The target is a reverse transcriptase zinc-binding domain-containing protein from Lichtheimiaceae.

Target sequence: MFSAGRNLWFRAVHRTLPTSQRLHELIPEHHATNICQLCHTTIDSSSHFLFSCPVRWSVWTHTWGSIFLCEPDERNLLQVIMDLRWDLIPTHAFVEYTNVIQGTLLALWRSYWNLIFNNHPFDPIQVSRSALNIIHSLQAPSDD

Starting minibinder: SLREKFERYDRQLTDLTIEASRALRAAADAEGDDGDDGRRKRRRARRLAERLSDLWVEAFSSF

The predicted pose of the binder on its target:
Amino acid sequence: MFSAGRNLWFRAVHRTLPTSQRLHELIPEHHATNICQLCHTTIDSSSHFLFSCPVRWSVWTHTWGSIFLCEPDERNLLQVIMDLRWDLIPTHAFVEYTNVIQGTLLALWRSYWNLIFNNHPFDPIQVSRSALNIIHSLQAPSDD
Amino acid sequence: SLREKFERYDRQLTDLTIEASRALRAAADAEGDDGDDGRRKRRRARRLAERLSDLWVEAFSSF
């Protein structure tokens, strides 16, 4: 179902991720280094941004563990997000899982840019608490 | 400015995330409704989920 179009989309996203490497290339006056500003140990390539950054992954494991009481499967989670493999999510909990995924993405997005624009430290425990606040607001019953 | 661009995407992503979440719940609550209303809710949920994915791609690529 997610064929050649999905593969092209996945490669496009990889090339356009706002990694420190990319930002260093595009706006060097605001990004003096291409080293990951979260882990401070490697060049923040697209691969590092998606798969290898331990700081981002700890946000996922803390948030997911708080809601589902288990660790997420990293590969399946990234396939859902990047390859649109929504079929990997259990049908009986589809809404709950998608709320966790979207709330975590929002928290990661906000906290990354808050570090970049405001020098606010990216603390994965605090970021996961932010994610949980968003997720809980998504889970609130509709008055409709 | 980059901050203003970030703030615009943050608002759009937040609003669309809420809207998509509500549409997904409405479609889930209509499970088994094969009528026009049930089909409409499932189509809306799919459309909003796709728009949210597209908005993330746009937000990631705009900086």

Every structure here, and every judgment of whether a mutation strengthens, weakens or preserves binding, is computed rather than measured.

The first variant is p.Ser61Tyr, in the binder's second helix, where the serine only grazes target Thr16. Predicted binding strength seems about level with the starting design, which remains the incumbent. The tyrosine rests against Thr16, and binder Arg46 picks up target Phe2, but these extra contacts apparently add little.

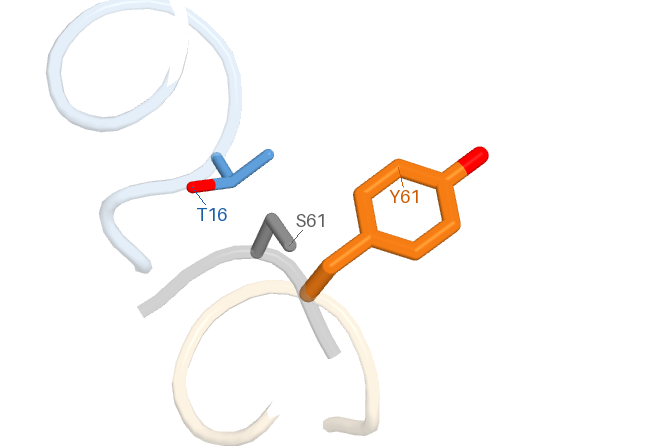
The p.Ser61Tyr mutation beside target Thr16, with the old side chain in gray, the new one in orange and the target in blue. In every panel, a dashed line is a polar contact in that particular model; the discussion ignores those that don't recur across predictions.

In the first helix, p.Thr17Phe replaces a threonine that lies against target Leu138. When it is introduced into the incumbent, predicted binding is weakened, and the mutation is dropped. The model cannot place this variant reliably, so there are no new contacts to read. A phenyl ring may simply be too large where the helix runs close to the target.

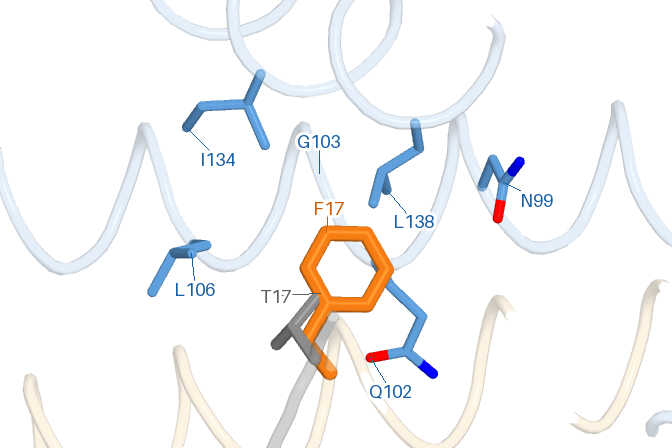
The p.Thr17Phe mutation with target Asn99, Gln102, Gly103, Leu106, Ile134 and Leu138.

The variant p.Phe6Tyr + p.Phe60Leu alters both helices. Binder Phe6 sits against target Trp109, Arg110, Trp113 and Phe117, while binder Phe60 meets target Leu17, Pro18 and Trp109. This variant is predicted to be a better binder than the incumbent and takes its place. Tyr6 keeps the aromatic partners but not Arg110, and Leu60 keeps Leu17 and Trp109 but not Pro18. The contacts do not explain the gain, and neither mutation can be credited alone.

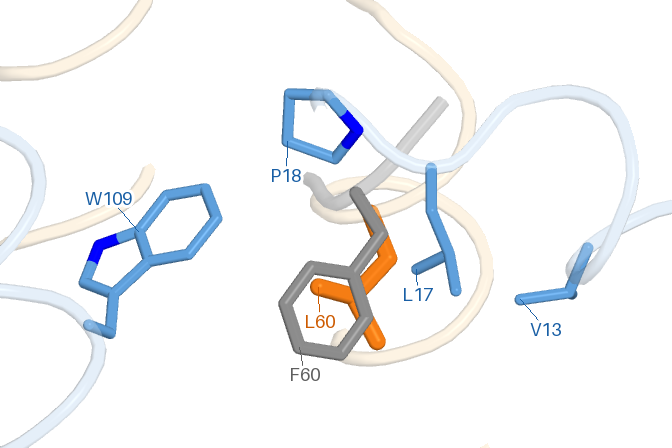
The p.Phe60Leu mutation with target Val13, Leu17, Pro18 and Trp109.

Next, p.Tyr6Met removes the ring that nestles among target Trp109, Trp113 and Phe117. Computed binding strength seems far lower than for the incumbent, so the tyrosine stays. Methionine still reaches Trp113 and Phe117 but loses Trp109. Hydrophobicity alone appears insufficient here, probably because a thin, flexible chain cannot cover this aromatic cluster as a flat ring does.

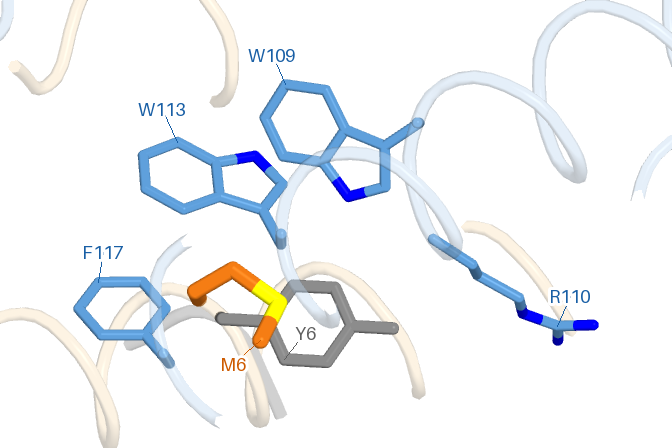
The p.Tyr6Met mutation with target Trp109, Arg110, Trp113 and Phe117.

In p.Ser21Ala + p.Val57Phe, the first helix gives up a serine that hydrogen-bonds to target Asn99, and the second a valine that contacts target Trp9 and Val13. With both introduced, modelled binding is essentially unchanged, and the incumbent stands. Ala21 leans on target Leu138, while Phe57 only brushes target Arg6, Phe10, Val13 and Met82. Binder Arg25 also gains a hydrogen bond to the backbone of target Gln139, and binder Ser53 settles against target Leu84. Gains and losses may roughly cancel.

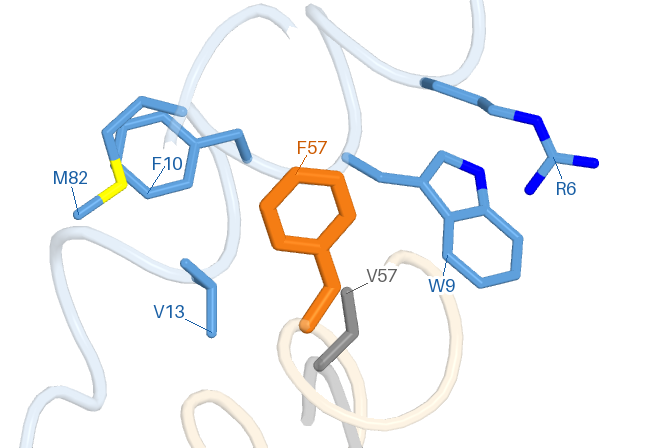
The p.Val57Phe mutation with target Arg6, Trp9, Phe10, Val13 and Met82.

The next variant is p.Tyr6Phe + p.Ser53Ala + p.Leu60Met. Binder Tyr6 occupies the aromatic cluster; in the second helix, Ser53 skims target Arg6 and Leu84, and Leu60 lies on target Leu17 and Trp109. The variant is expected to be a worse binder than the incumbent and is set aside. Phe6 regains target Arg110 and Met60 regains target Pro18, while Ala53 has no stable partner. The binder also shifts: its Arg3 no longer lies against target Phe117, its Leu24 leaves target Phe94, and its Asp54 loses a salt bridge to target Arg6. Those distant losses plausibly outweigh the local gains.

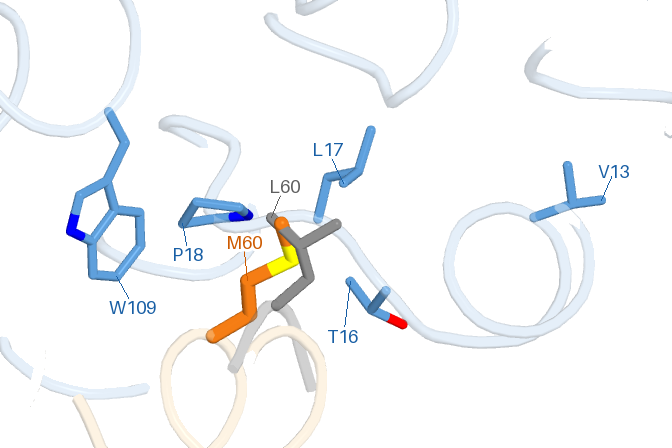
The p.Leu60Met mutation with target Val13, Thr16, Leu17, Pro18 and Trp109.

With p.Leu13Gln, an amide replaces a first-helix leucine that presses on target Trp109. Introducing it weakens predicted binding greatly, and the leucine is retained. No dependable bound arrangement emerges. Trp109 is ringed by hydrophobic side chains from both binder helices, and glutamine would probably have to shed water there without finding hydrogen bonds in return.

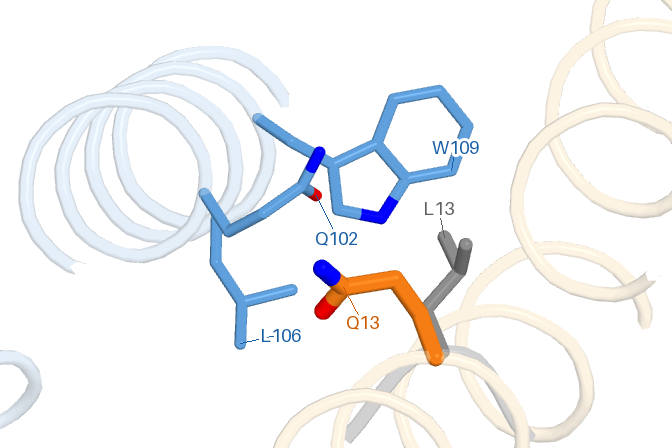
The p.Leu13Gln variant laid onto the earlier design's pose, with target Gln102, Leu106 and Trp109.

The combination p.Tyr6Met + p.Ala59Tyr + p.Ser61His changes the tyrosine in the aromatic cluster, a second-helix alanine that abuts target Trp109, and the serine near target Thr16. Modelled binding strength seems far lower than for the incumbent, and none of these is kept. The binder's position becomes uncertain. Met6 is already very costly alone and could account for the result; Tyr59 might also crowd Trp109, but this variant cannot establish that.

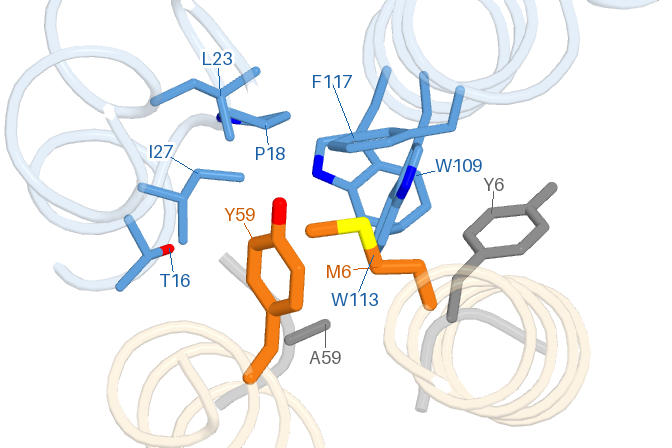
The p.Tyr6Met + p.Ala59Tyr mutations with target residues including Pro18, Trp109, Trp113 and Phe117.

Both mutations in p.Tyr9Leu + p.Ser21Pro fall in the first helix, where Tyr9 makes glancing contact with target Trp109 and Ser21 bonds to target Asn99. The prediction is a far worse binder than the incumbent, so the pair is discarded. The model finds no convincing way to dock it. Proline is the likelier culprit, since it disrupts helical hydrogen bonding and the earlier Ala21 variant tolerates loss of the hydroxyl, though Leu9 may contribute.

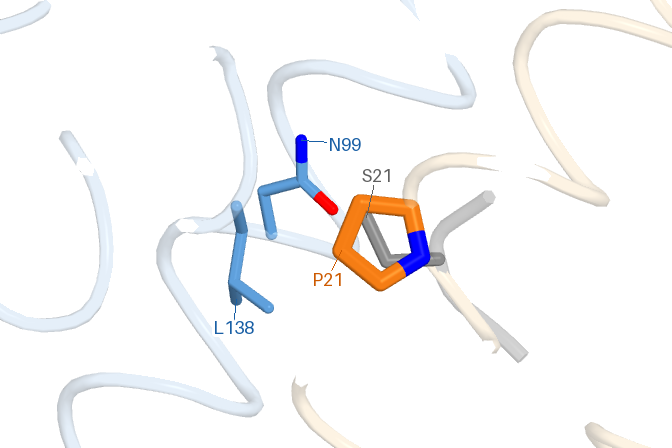
The p.Ser21Pro mutation laid onto the earlier design's pose, with target Asn99 and Leu138.

On the second helix, p.Ser53Asn enlarges a serine that lightly touches target Arg6 and Leu84. Computed binding strength seems about level with the incumbent, which is kept. The asparagine only grazes Leu84, suggesting a peripheral position where one small polar residue serves as well as another.

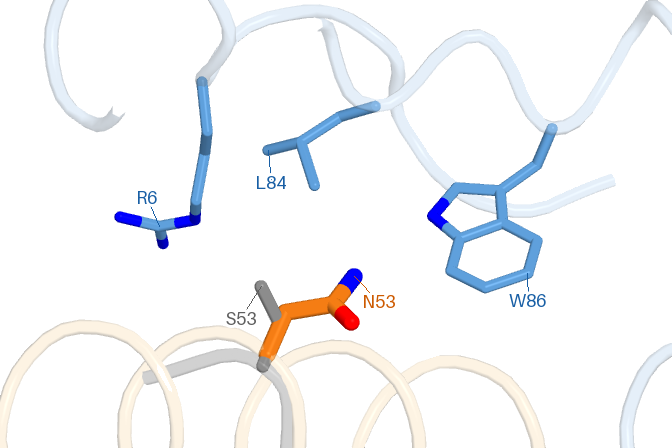
The p.Ser53Asn mutation with target Arg6, Leu84 and Trp86.

The same helix carries p.Ala49Ser + p.Glu50Leu + p.Val57Phe. Binder Ala49 and Glu50 have no consistent target contact, and Val57 lies on target Trp9 and Val13. When these mutations are introduced, predicted binding improves, and the variant becomes the incumbent. Ser49 and Leu50 both meet target Trp86, while Phe57 covers Trp9 and Val13 and extends to target Met82. A broader hydrophobic footprint is a reasonable explanation. Phe57 also appears in an earlier neutral variant, which hints that its companions matter, but no single mutation is isolated.

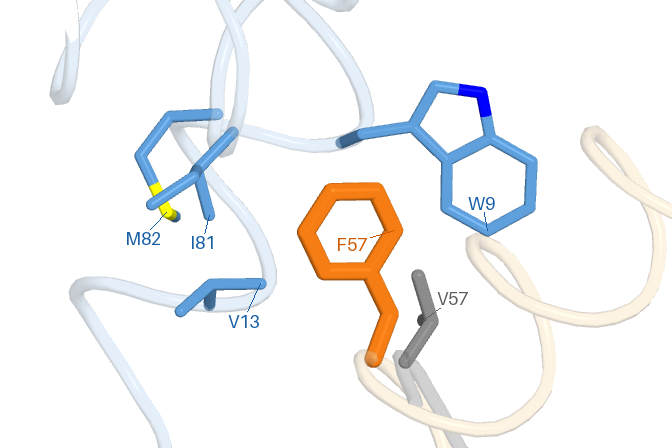
The p.Val57Phe mutation with target Trp9, Val13, Ile81 and Met82.

Then p.Leu60Glu puts a carboxylate in place of the leucine resting on target Leu17. This variant is computed to be a far worse binder than the incumbent and goes no further. It has no trustworthy placement on the target. Phenylalanine, leucine and methionine all find nonpolar partners from this position, so the likely problem is burying a charge among them.

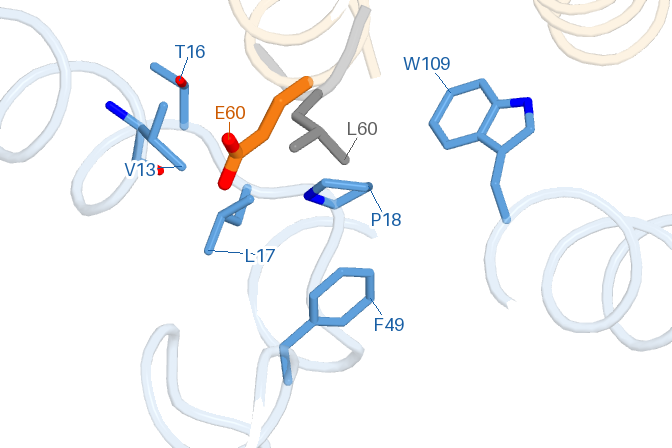
The p.Leu60Glu variant laid onto the earlier design's pose, with target residues including Leu17, Pro18, Phe49 and Trp109.

The variant p.Asp10Gln + p.Arg25Val + p.Ser61Gln concerns polar side chains. In the first helix, Asp10 forms a salt bridge with target Arg110, and Arg25 hydrogen-bonds to the backbone of target Leu138 and Ala140; binder Ser61 just reaches target Thr16. Predicted binding strength seems far lower than for the incumbent, which stays. The complex is too uncertain to inspect. Glutamine cannot form the salt bridge and valine's side chain cannot donate hydrogen bonds, so the first helix probably loses widely spaced anchors together, although their separate costs are unknown.

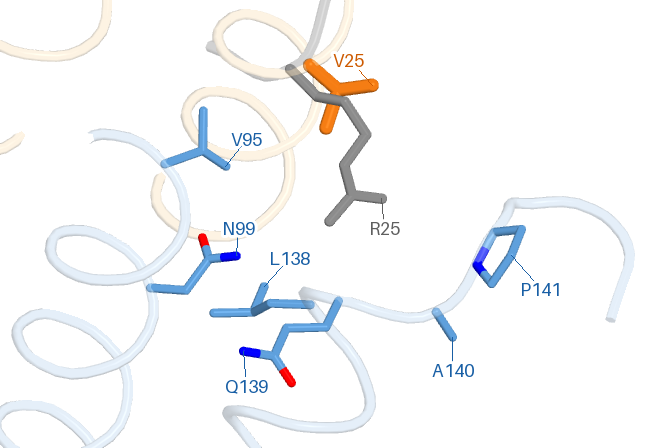
The p.Arg25Val mutation laid onto the earlier design's pose, with target Val95, Asn99 and Leu138 through Pro141.

With p.Leu24Arg, the change falls on a first-helix leucine seated against target Phe94 and Thr98. Once it is introduced, modelled binding is much weakened, and the leucine is kept. Arg24 still touches Phe94 but not Thr98. Binder Ser21 gains contact with target Leu138, yet binder Arg25 loses its hydrogen bond to that residue's backbone, and binder Ser49 leaves target Trp86. A long, charged side chain seems to fit this largely nonpolar spot poorly and to unsettle other contacts.

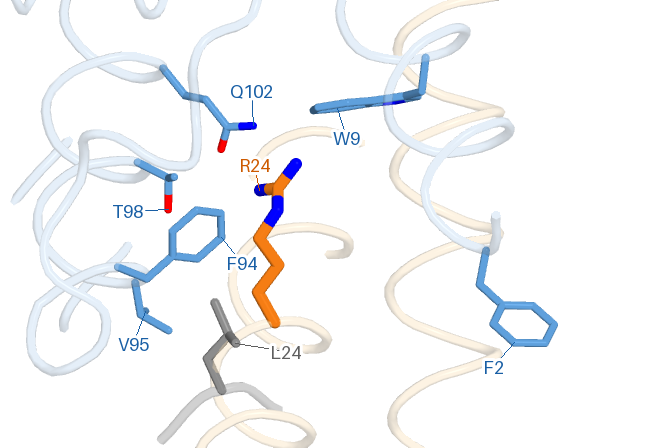
The p.Leu24Arg mutation with target Phe2, Trp9, Phe94, Val95, Thr98 and Gln102.

In the second helix, p.Leu52Met + p.Phe57Tyr replaces a leucine lying against target Gln102 and the ring that covers target Trp9, Val13 and Met82. The variant is predicted to be a worse binder than the incumbent and is not adopted. Met52 keeps Gln102, but Tyr57 loses Met82, and binder Ser49 and Leu50 both part from target Trp86, although binder Ser21 gains target Leu138. The added hydroxyl may suit the hydrophobic patch poorly, but either mutation could be loosening this stretch of helix.

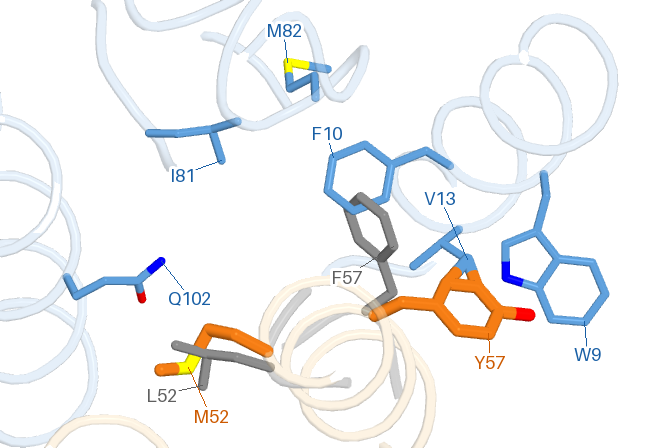
The p.Leu52Met + p.Phe57Tyr mutations with target Trp9, Phe10, Val13, Ile81, Met82 and Gln102.

In the first helix, p.Arg25Lys exchanges the arginine that bonds to the backbone of target Leu138 and Ala140. Computed binding strength seems higher than for the incumbent, and the mutation is carried forward. Lysine makes the same hydrogen bonds, so the contacts leave the improvement unexplained. Its smaller charged tip may fit more easily beside the backbone carbonyls.

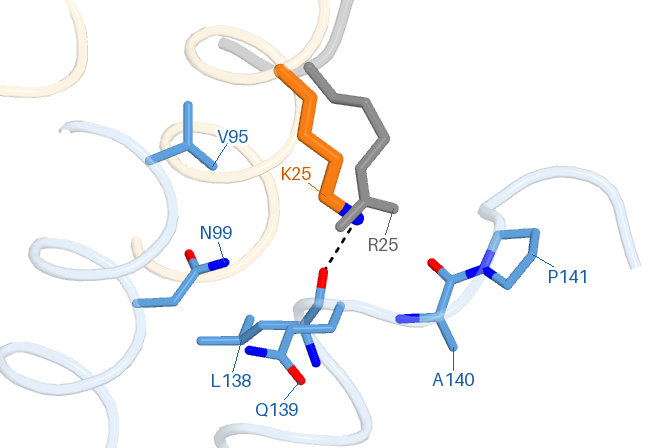
The p.Arg25Lys mutation with target Val95, Asn99, Leu138, Gln139, Ala140 and Pro141.

The best design overall is therefore p.Phe6Tyr + p.Arg25Lys + p.Ala49Ser + p.Glu50Leu + p.Val57Phe + p.Phe60Leu. It is predicted to bind far better than the starting design, and its interface is modelled with confidence.

Final sequence: SLREKYERYDRQLTDLTIEASRALKAAADAEGDDGDDGRRKRRRARRLSLRLSDLWFEALSSF

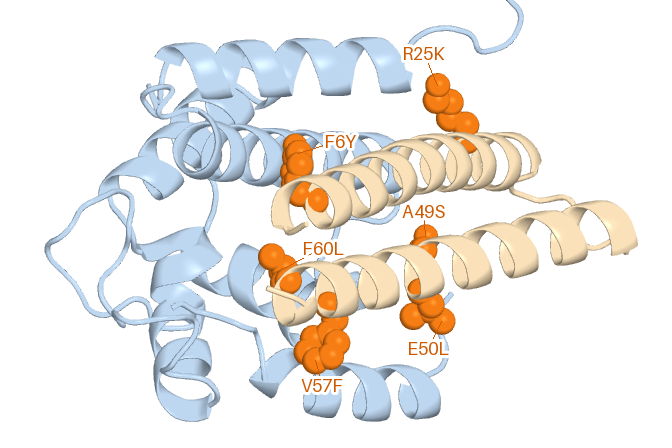
The whole final complex, with the target in pale blue, the binder in pale orange and the side chains that differ from the start as orange spheres.

The predictions favor a binder that encloses target Trp109 in hydrophobic side chains, here Tyr6, Leu13, Trp56, Ala59, Leu60 and Phe63. They favor an aromatic ring at binder position 6, spanning target Trp109, Trp113 and Phe117, and leucine at positions 13 and 60. Binder Trp56 also hydrogen-bonds to target Gln102 and looks central, though it is never varied. Farther along, position 24 suits a leucine against target Phe94 and Thr98. Binder Ser49, Leu50 and Phe57 are favored as a set, although their contacts with target Trp86, Trp9 and Met82 do not persist in the final model, where Phe57 rests on target Val13.

Around that core, the favored designs keep the salt bridge from binder Asp10 to target Arg110 and a basic hydrogen-bond donor at position 25, preferably lysine, facing the backbone of target Leu138 and Ala140. The single changes at binder positions 53 and 61 make little difference. The predictions argue against charge or added polarity at positions 13, 24 and 60, loss of the ring at position 6, a bulky ring at position 17, and probably proline within the first helix.